# Reading the interface between a nanobody and IscA

The target is IscA, an iron-binding protein of Fe-S cluster assembly, from Micrococcales: MLTVTDNAQAAVKGLTADQTLPESAGLRLSLADDPGKLEVAVVSQPQPTDQVVAGSDANVYVAEDCAEVLEDQTLDAGQTADGIGFSLVPQHAG

The starting binder is a nanobody of 113 residues: DVQLQASGGGSVQAGGSLRLSCVASQNIESLRWMGWYRQVPGSQRERVALILGDLVTYAGSVEGRFTISRDNAKNSIYLQMNNLKPEDSAVYYCRALKSGSYWGQGTQVTVSS

Predicted structure:
């Protein structure tokens, strides 16, 4: 199961703090159109087949066709030159 | 339509090593992701290792012992399996995702204690 750091949870909460978004709004990870790439997007709700990441206070969703790829990964967030960026770190790196 | 050819299976004693290869019929840079699964008779296929771009992921039972890699010039992915255990015995399958999922024929790995 994908895990989510405190930094990433805070980032998702910030991105979904818009008053016009429903409580189910969250970050969705899915396959990009470009081969070999993932995309992240703010969505108002999960798709019916999305995995809902357990143990995250912020809503994080994973599209079913990339769920296996993310099984041993941790979603992290940090400051980049273009603002807050998300990254993936192996859970068992070391 | 993607054709996958897996090879490199065999018999080894526990603690040994094997390297599996999977050659694709098309440029693997156009595939969304590839990987290795394994199956013991009577069970469903289980994920072993996947590669998506530069991202690699492993089942917990093989982490630190197995390494997946990609060689775009040879249209191939590999699975280096070190410190093999009897519970690693299975048929290993190569998988690729494009518009749908494509599977190679399996290659048998047998690890004797």
């Amino acid at each position: 199961m994908l895990t989510v750091t405190d930094n990433a949870q805070a980032a998702v909460k910030g991105l979904t703090a818009d008053q016009t978004l429903p409580e189910s709004a969250g970050l969705r990870l899915s396959l990009a159109d470009d081969p070999g790439k993932l995309e992240v997007a703010v969505v108002s709700q999960p798709q019916p087949t999305d995995q809902v990441v357990a143990g995250s206070d912020a809503n994080v969703y994973v599209a079913e066709d990339c769920a296996e790829v993310l099984e041993d990964q941790t979603l992290d967030a940090g400051q980049t030159a273009d603002g807050i960026g998300f990254s993936l770190v192996p859970q068992h790196a070391g | 339509d993607v054709q996958l050819q897996a090879s490199g299976g065999g018999s080894v004693q526990a603690g040994g090593s094997l390297r599996l290869s999977c050659v694709a019929s098309q440029n693997i840079e156009s595939l969304r992701w590839m990987g290795w699964y394994r199956q013991v008779p009577g069970s469903q296929r289980e994920r072993v290792a996947l590669i998506l771009g530069d991202l690699v992921t492993y089942a917990g039972s093989v982490e630190g012992r197995f390494t997946i890699s990609r060689d775009n010039a040879k249209n191939s992915i590999y699975l280096q399996m070190n410190n093999l255990k009897p519970e690693d015995s299975a048929v290993y399958y190569c998988r690729a995702l494009k518009s749908g999922s494509y599977w190679g024929q399996g290659t048998q790995v047998t690890v004797s204690s």

The target site includes helical residues E68 to E71, strand residues L31, L38, Q73, L88 and P90, and loop residues A32 to K37, D65, C66, D72 and H92 to G94. It mixes acidic side chains with hydrophobic ones. Numbering runs sequentially along each chain and follows no antibody scheme.

All structures and binding effects here are computed, not measured, and may be mistaken. Each mutant is built on the current lead, the best design so far, and compared with it. The starting binder is the first lead, and it has no reliable pose on the target.

## 1. L97E

Once L97E is introduced, the binder is predicted to bind more weakly. The replacement puts a negative charge in place of a hydrophobic CDR3 side chain. That might sit poorly near an acidic site, but neither design has a dependable pose in which to check.

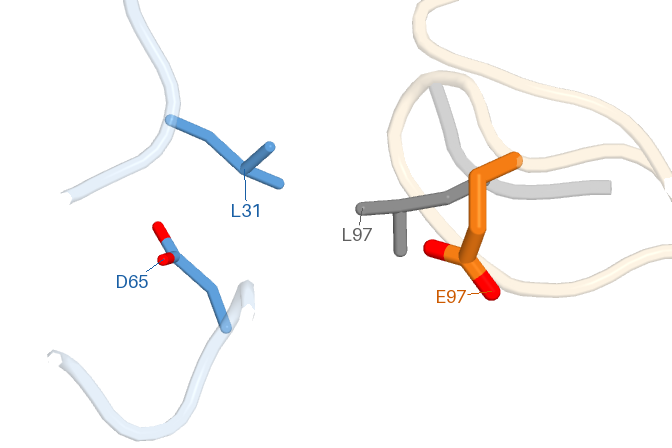
L97E with target L31 and D65; in the close-ups, the old side chain is gray, the new one orange and the target's residues blue. Each close-up shows one of several predicted models, with close polar atoms joined by dashes; the text follows the consensus of the predictions, so the two can differ.

## 2. L31F and L52I

The mutant with L31F and L52I is predicted to have lower affinity. CDR1 gains an aromatic ring, and a CDR2 side chain now branches closer to the backbone. The pose stays uncertain, and the effects of the replacements cannot be separated.

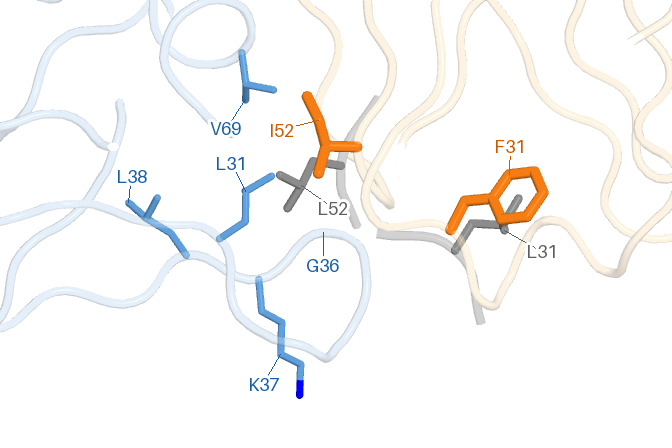
L52I and L31F, with target L31, G36, K37, L38 and V69.

## 3. S30A

Introduced into the current lead, S30A produces essentially no change in predicted binding. Removing this CDR1 hydroxyl brings no clearer pose, so the starting sequence remains the lead.

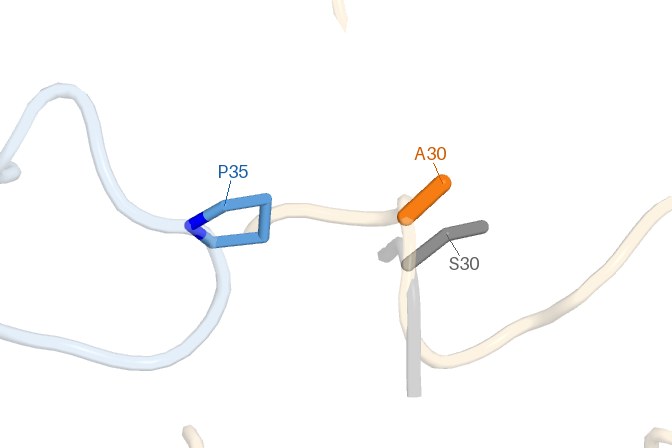
S30A, with target P35.

## 4. L31M and G53S

Given L31M and G53S, the mutant is expected to bind less well than the current lead. Methionine makes the CDR1 side chain more flexible, while serine restricts the CDR2 backbone. There are no trustworthy contacts to show which matters.

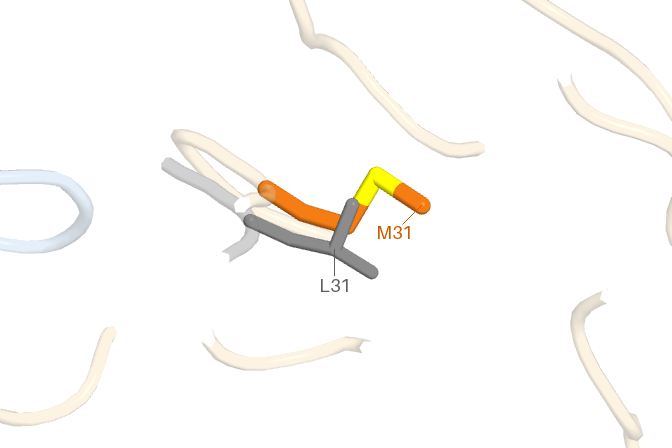
L31M, with no target residue close enough to be drawn.

## 5. L55Q and V56A

With L55Q and V56A in place, the binder becomes weaker in the prediction. Both replacements take hydrophobic surface away from CDR2. That could be the cost, but the binder still has no settled position on the target.

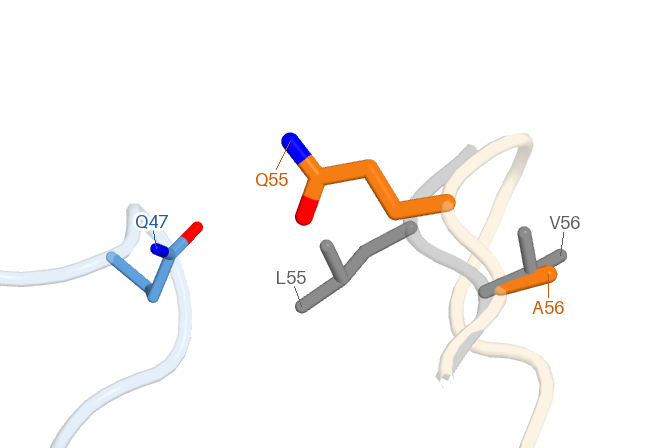
L55Q and V56A near target Q47, with the old binder laid onto the new pose.

## 6. L31I

L31I is predicted to enhance affinity, and this mutant becomes the current lead. A credible pose now appears, in which the binder's I31, in CDR1, only grazes target P35. So light a contact hardly explains the gain. Isoleucine's branching near the backbone may instead help to shape the loop.

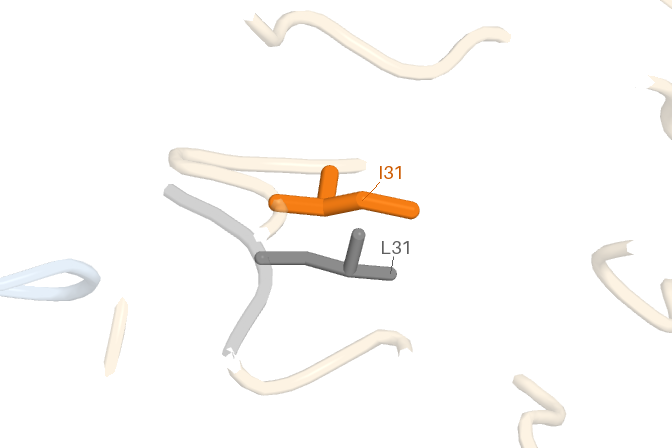
L31I, with no target residue close enough to be drawn.

## 7. T57N

In the current lead, T57N produces a large predicted loss in binding. The binder's T57, in CDR2, rests against target Q73, and with asparagine the pose is no longer reliable. The longer amide side chain may not fit the space available.

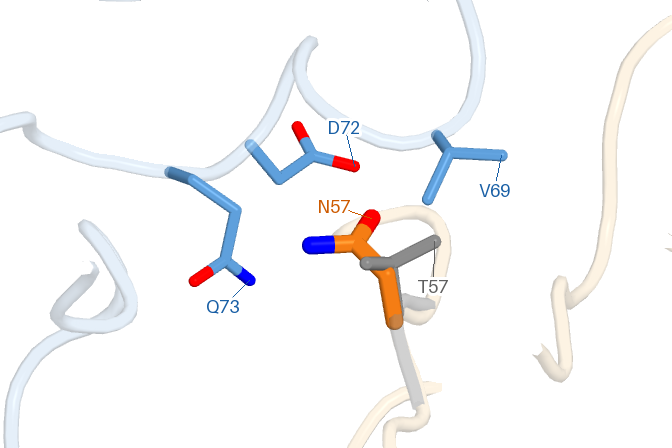
T57N with target V69, D72 and Q73, the mutant laid onto the earlier design's pose.

## 8. T57S

Given T57S, the mutant is expected to far surpass the current lead in binding, and it takes over. Where threonine lay against target Q73, serine packs against V69 and hydrogen-bonds to the V69 backbone and to D72.

The surrounding interface shifts too. The binder's L55 now contacts Q73, its V56 backbone hydrogen-bonds to Q73, and its framework R47 leans on E68. Salt bridges from binder R32 to target D65 and from binder R47 to target D72 are lost. Taken with the asparagine result, this suggests a tight spot, where dropping threonine's methyl lets the hydroxyl reach its partners.

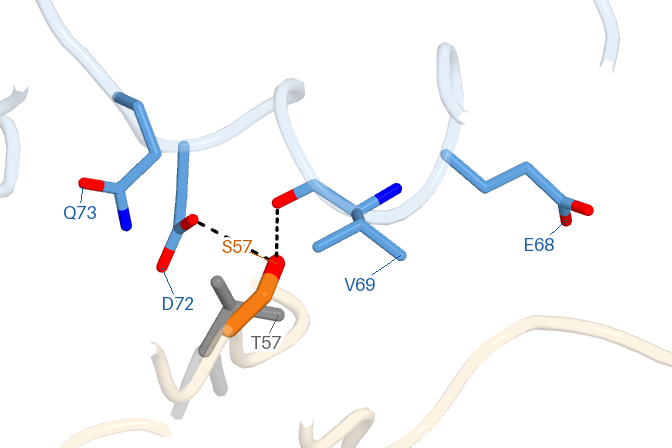
T57S, with target E68, V69, D72 and Q73.

## 9. L55K

Once L55K is introduced, the binder is predicted to become much weaker. Its L55, in CDR2, lies against target V69 and Q73, whereas the lysine mutant has no dependable pose. Although the site is acidic overall, this patch seems to prefer a hydrophobic side chain to a positive charge.

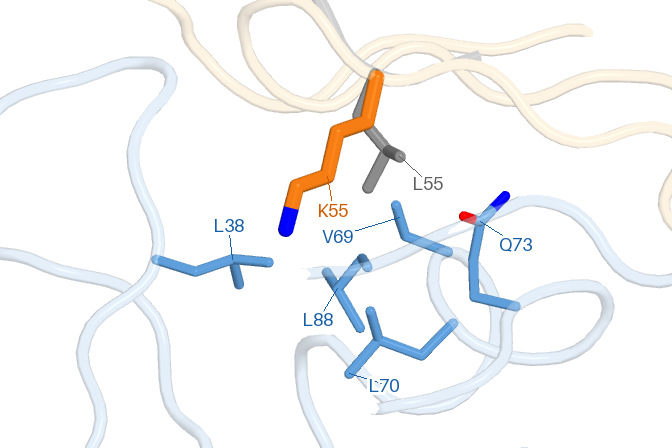
L55K with target L38, V69, L70, Q73 and L88, the mutant laid onto the earlier design's pose.

## 10. L50D

L50D is predicted to lower affinity sharply. The binder's L50, in CDR2, covers target E68 and V69, and aspartate leaves the pose unresolved. A carboxylate here would probably both repel E68 and give up the hydrophobic contact with V69.

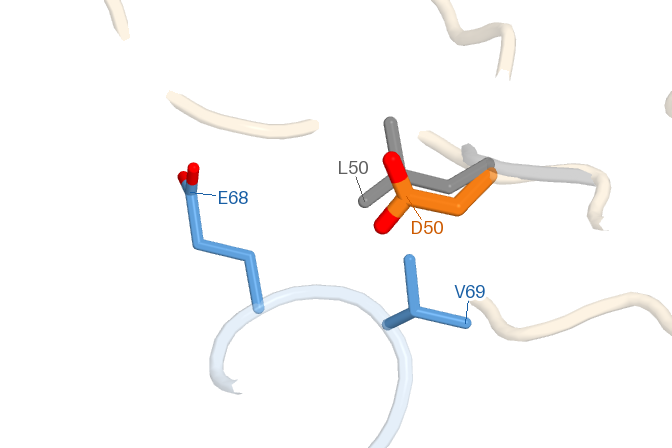
L50D with target E68 and V69, the mutant laid onto the earlier design's pose.

## 11. W33K

Introduced into the current lead, W33K causes a large loss in modelled binding. The binder's W33, in CDR1, packs against target L31 and V69 and hydrogen-bonds to the D65 backbone. With lysine, no convincing pose remains. A flexible, charged chain is probably a poor substitute for a broad ring with a rigidly held hydrogen-bond donor.

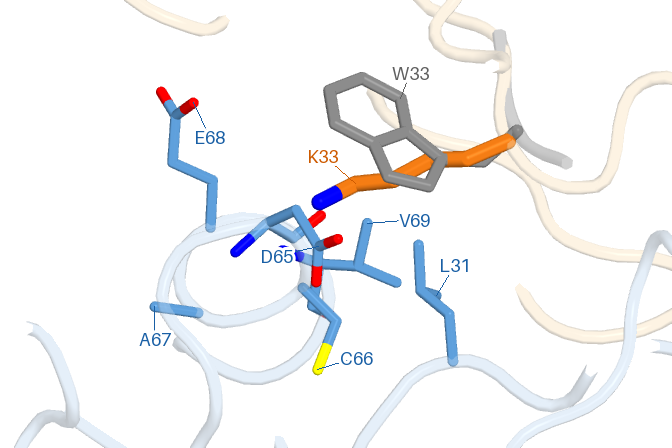
W33K with target L31 and D65 to V69, the mutant laid onto the earlier design's pose.

## 12. S30T and R32H

Given S30T and R32H, the mutant is expected to outdo the current lead in binding, and both CDR1 replacements are carried forward. T30 brushes target P35, just as serine did. H32 keeps arginine's packing against target L31 and its backbone-to-backbone hydrogen bond with G36. It gives up the hydrogen bonds to the backbone of target L31 and A32, and the binder's W33 also loses contact with that L31.

These losses do not explain an improvement. A compact histidine may be easier to accommodate than arginine, but neither replacement can be credited alone.

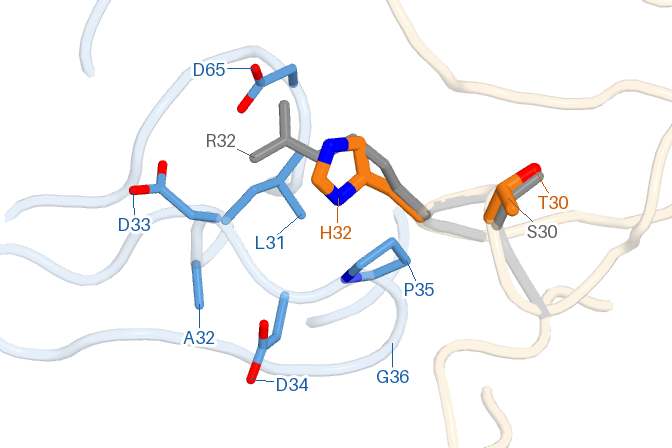
R32H and S30T, with target L31 to G36 and D65.

## 13. H32F and G53A

With H32F and G53A introduced, predicted binding becomes far weaker, and the pose turns uncertain. In the lead, the binder's H32 contacts target L31 and bonds through its backbone to G36, which the binder's G53 just skims. Phenylalanine removes the ring's polarity, and alanine adds a methyl where there may be little room. Either or both could be responsible.

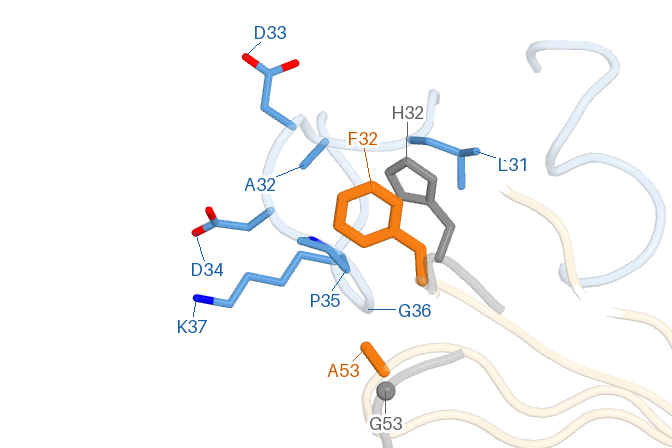
H32F and G53A with target L31 to K37, the mutant laid onto the earlier design's pose.

## 14. R95N

R95N is predicted to reduce affinity greatly. The binder's R95, in CDR3, forms a salt bridge with target E68, and the asparagine mutant has no reliable pose. Being shorter and neutral, asparagine cannot supply that charge pairing, which probably anchors CDR3.

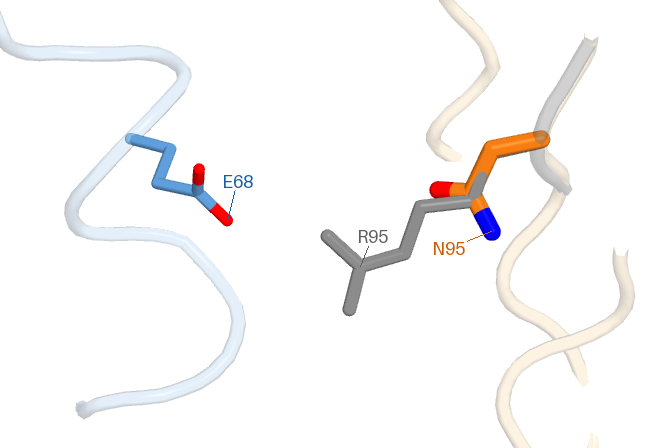
R95N with target E68, the mutant laid onto the earlier design's pose.

## 15. L55G

Placed in the current lead, L55G produces a steep drop in predicted binding. Glycine removes the side chain that lay against target V69 and Q73, and confidence in the pose goes with it. Since lysine also fares badly, the shared cause is plausibly the loss of leucine's hydrophobic packing.

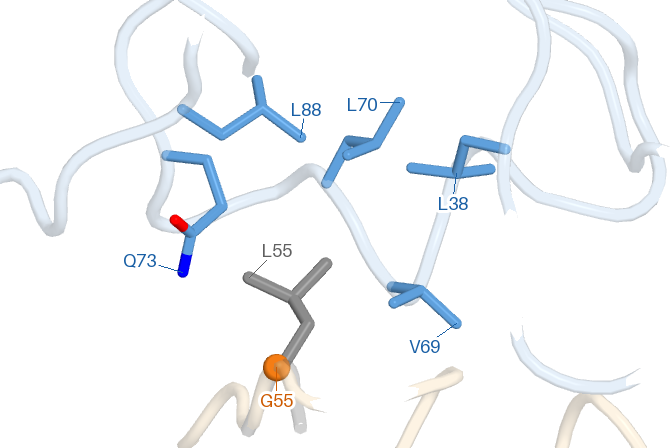
L55G with target L38, V69, L70, Q73 and L88, the mutant laid onto the earlier design's pose.

## 16. T30Y

Given T30Y, the mutant is expected to fall far short of the current lead in binding. Tyrosine, like threonine, makes only glancing contact with target P35, while elsewhere the binder's E63 loses a hydrogen bond to target H92. The local contacts do not account for so large an effect. The bulky ring may disturb CDR1 or shift the binder.

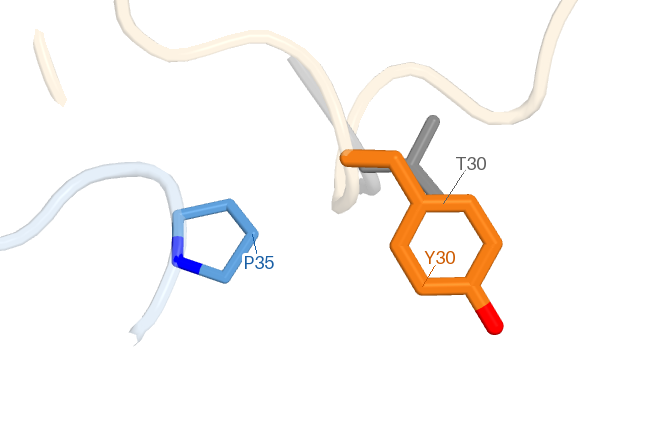
T30Y, with target P35.

## 17. W33Y

Once W33Y is introduced, the binder is modelled as much weaker. Tyrosine still packs against target V69 but lacks tryptophan's hydrogen bond to the D65 backbone. The binder's L55 also loses contact with V69, and its E63 no longer bonds to H92. Together with the lysine result, this suggests that the position needs the indole's particular shape and NH group.

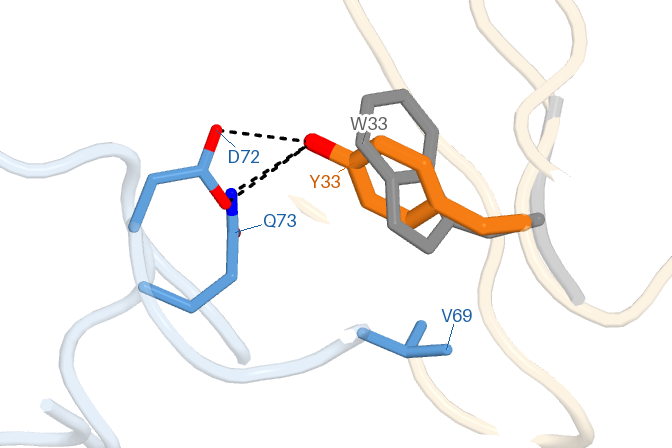
W33Y with target V69, D72 and Q73, the old binder laid onto the new pose.

## 18. Y58P

Y58P is predicted to raise affinity, and the mutant becomes the current lead. The binder's Y58, in CDR2, made a backbone hydrogen bond to target D72. Proline loses this bond and rests against target G94.

The binder's R47 regains its salt bridge with D72, its L55 reaches L88, and its S57 hydrogen-bonds to Q73. In exchange, binder L55 and S57 stop packing against V69, and binder Y37 stops packing against E68. Proline may stiffen this stretch of backbone in a shape that favors the new arrangement.

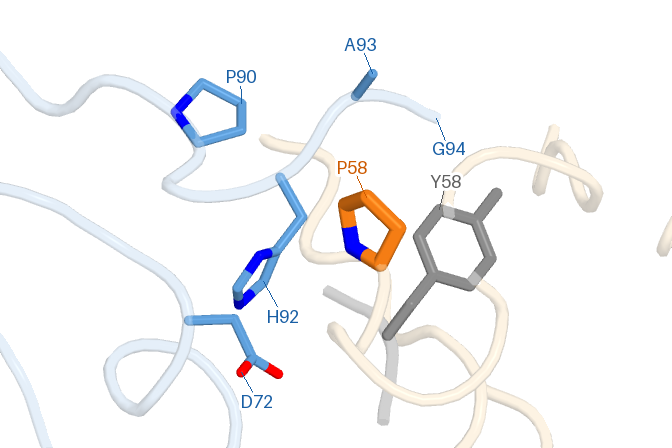
Y58P, with target D72, P90, H92, A93 and G94.

## 19. L52P

Introduced into the current lead, L52P brings a large predicted loss in binding. The binder's L52, in CDR2, nestles against target G36, K37, L38 and V69, and with proline the pose becomes unreliable. Proline probably cannot fill that space, and it may also distort the loop.

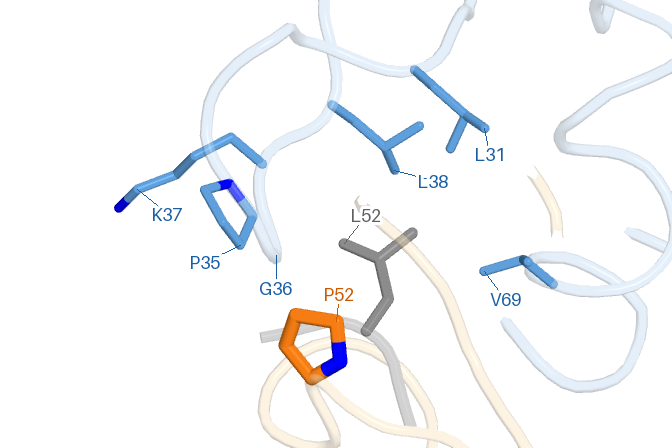
L52P with target L31, P35 to L38 and V69, the mutant laid onto the earlier design's pose.

## The resulting design

The best design is mutant 18, which carries S30T, L31I, R32H, T57S and Y58P. It has a confidently modelled interface and is predicted to bind far better than the starting nanobody.

Its sequence is: DVQLQASGGGSVQAGGSLRLSCVASQNIETIHWMGWYRQVPGSQRERVALILGDLVSPAGSVEGRFTISRDNAKNSIYLQMNNLKPEDSAVYYCRALKSGSYWGQGTQVTVSS

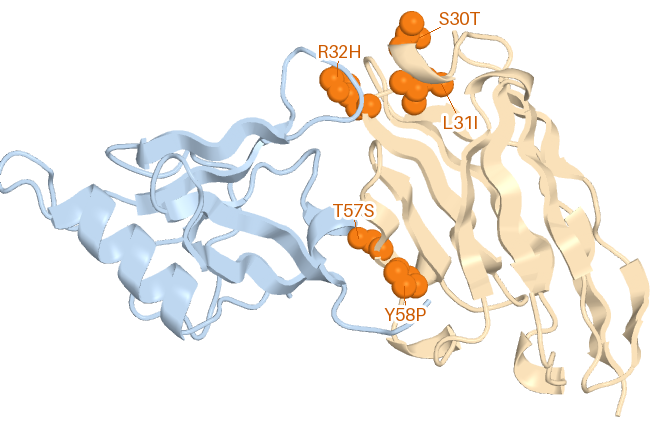
The whole final complex, with the target pale blue, the binder pale orange and the side chains that differ from the start as orange spheres.

## What this target wants from a binder

The predictions favor hydrophobic cover around target V69, supplied by the binder's W33, L50 and L52, with L55 alongside on target Q73 and L88. Tryptophan suits position 33, where it also bonds to the target's D65 backbone, and leucine suits the other positions.

At the acidic helix, they favor precisely placed partners. Binder R95 pairs with target E68, Y37 hydrogen-bonds to that same glutamate, and R47 pairs with D72, although only R95 among these is tested by replacement. Position 57 prefers a small hydroxyl side chain, which bonds to the V69 backbone and Q73, next to the bond from the binder's V56 backbone to Q73. Proline is favored at 58. In CDR1, the preference is for isoleucine at 31 and a small residue at 30, with T30 and H32 supported only as a pair.

The predictions argue against charge at binder positions 33, 50 and 55, tyrosine at 30 or 33, proline at 52, glycine at 55, asparagine at 57 or 95, and the combination of F32 with A53. Despite the site's acidity, they favor positive charge where it meets a carboxylate, and hydrophobic side chains over the patch around V69.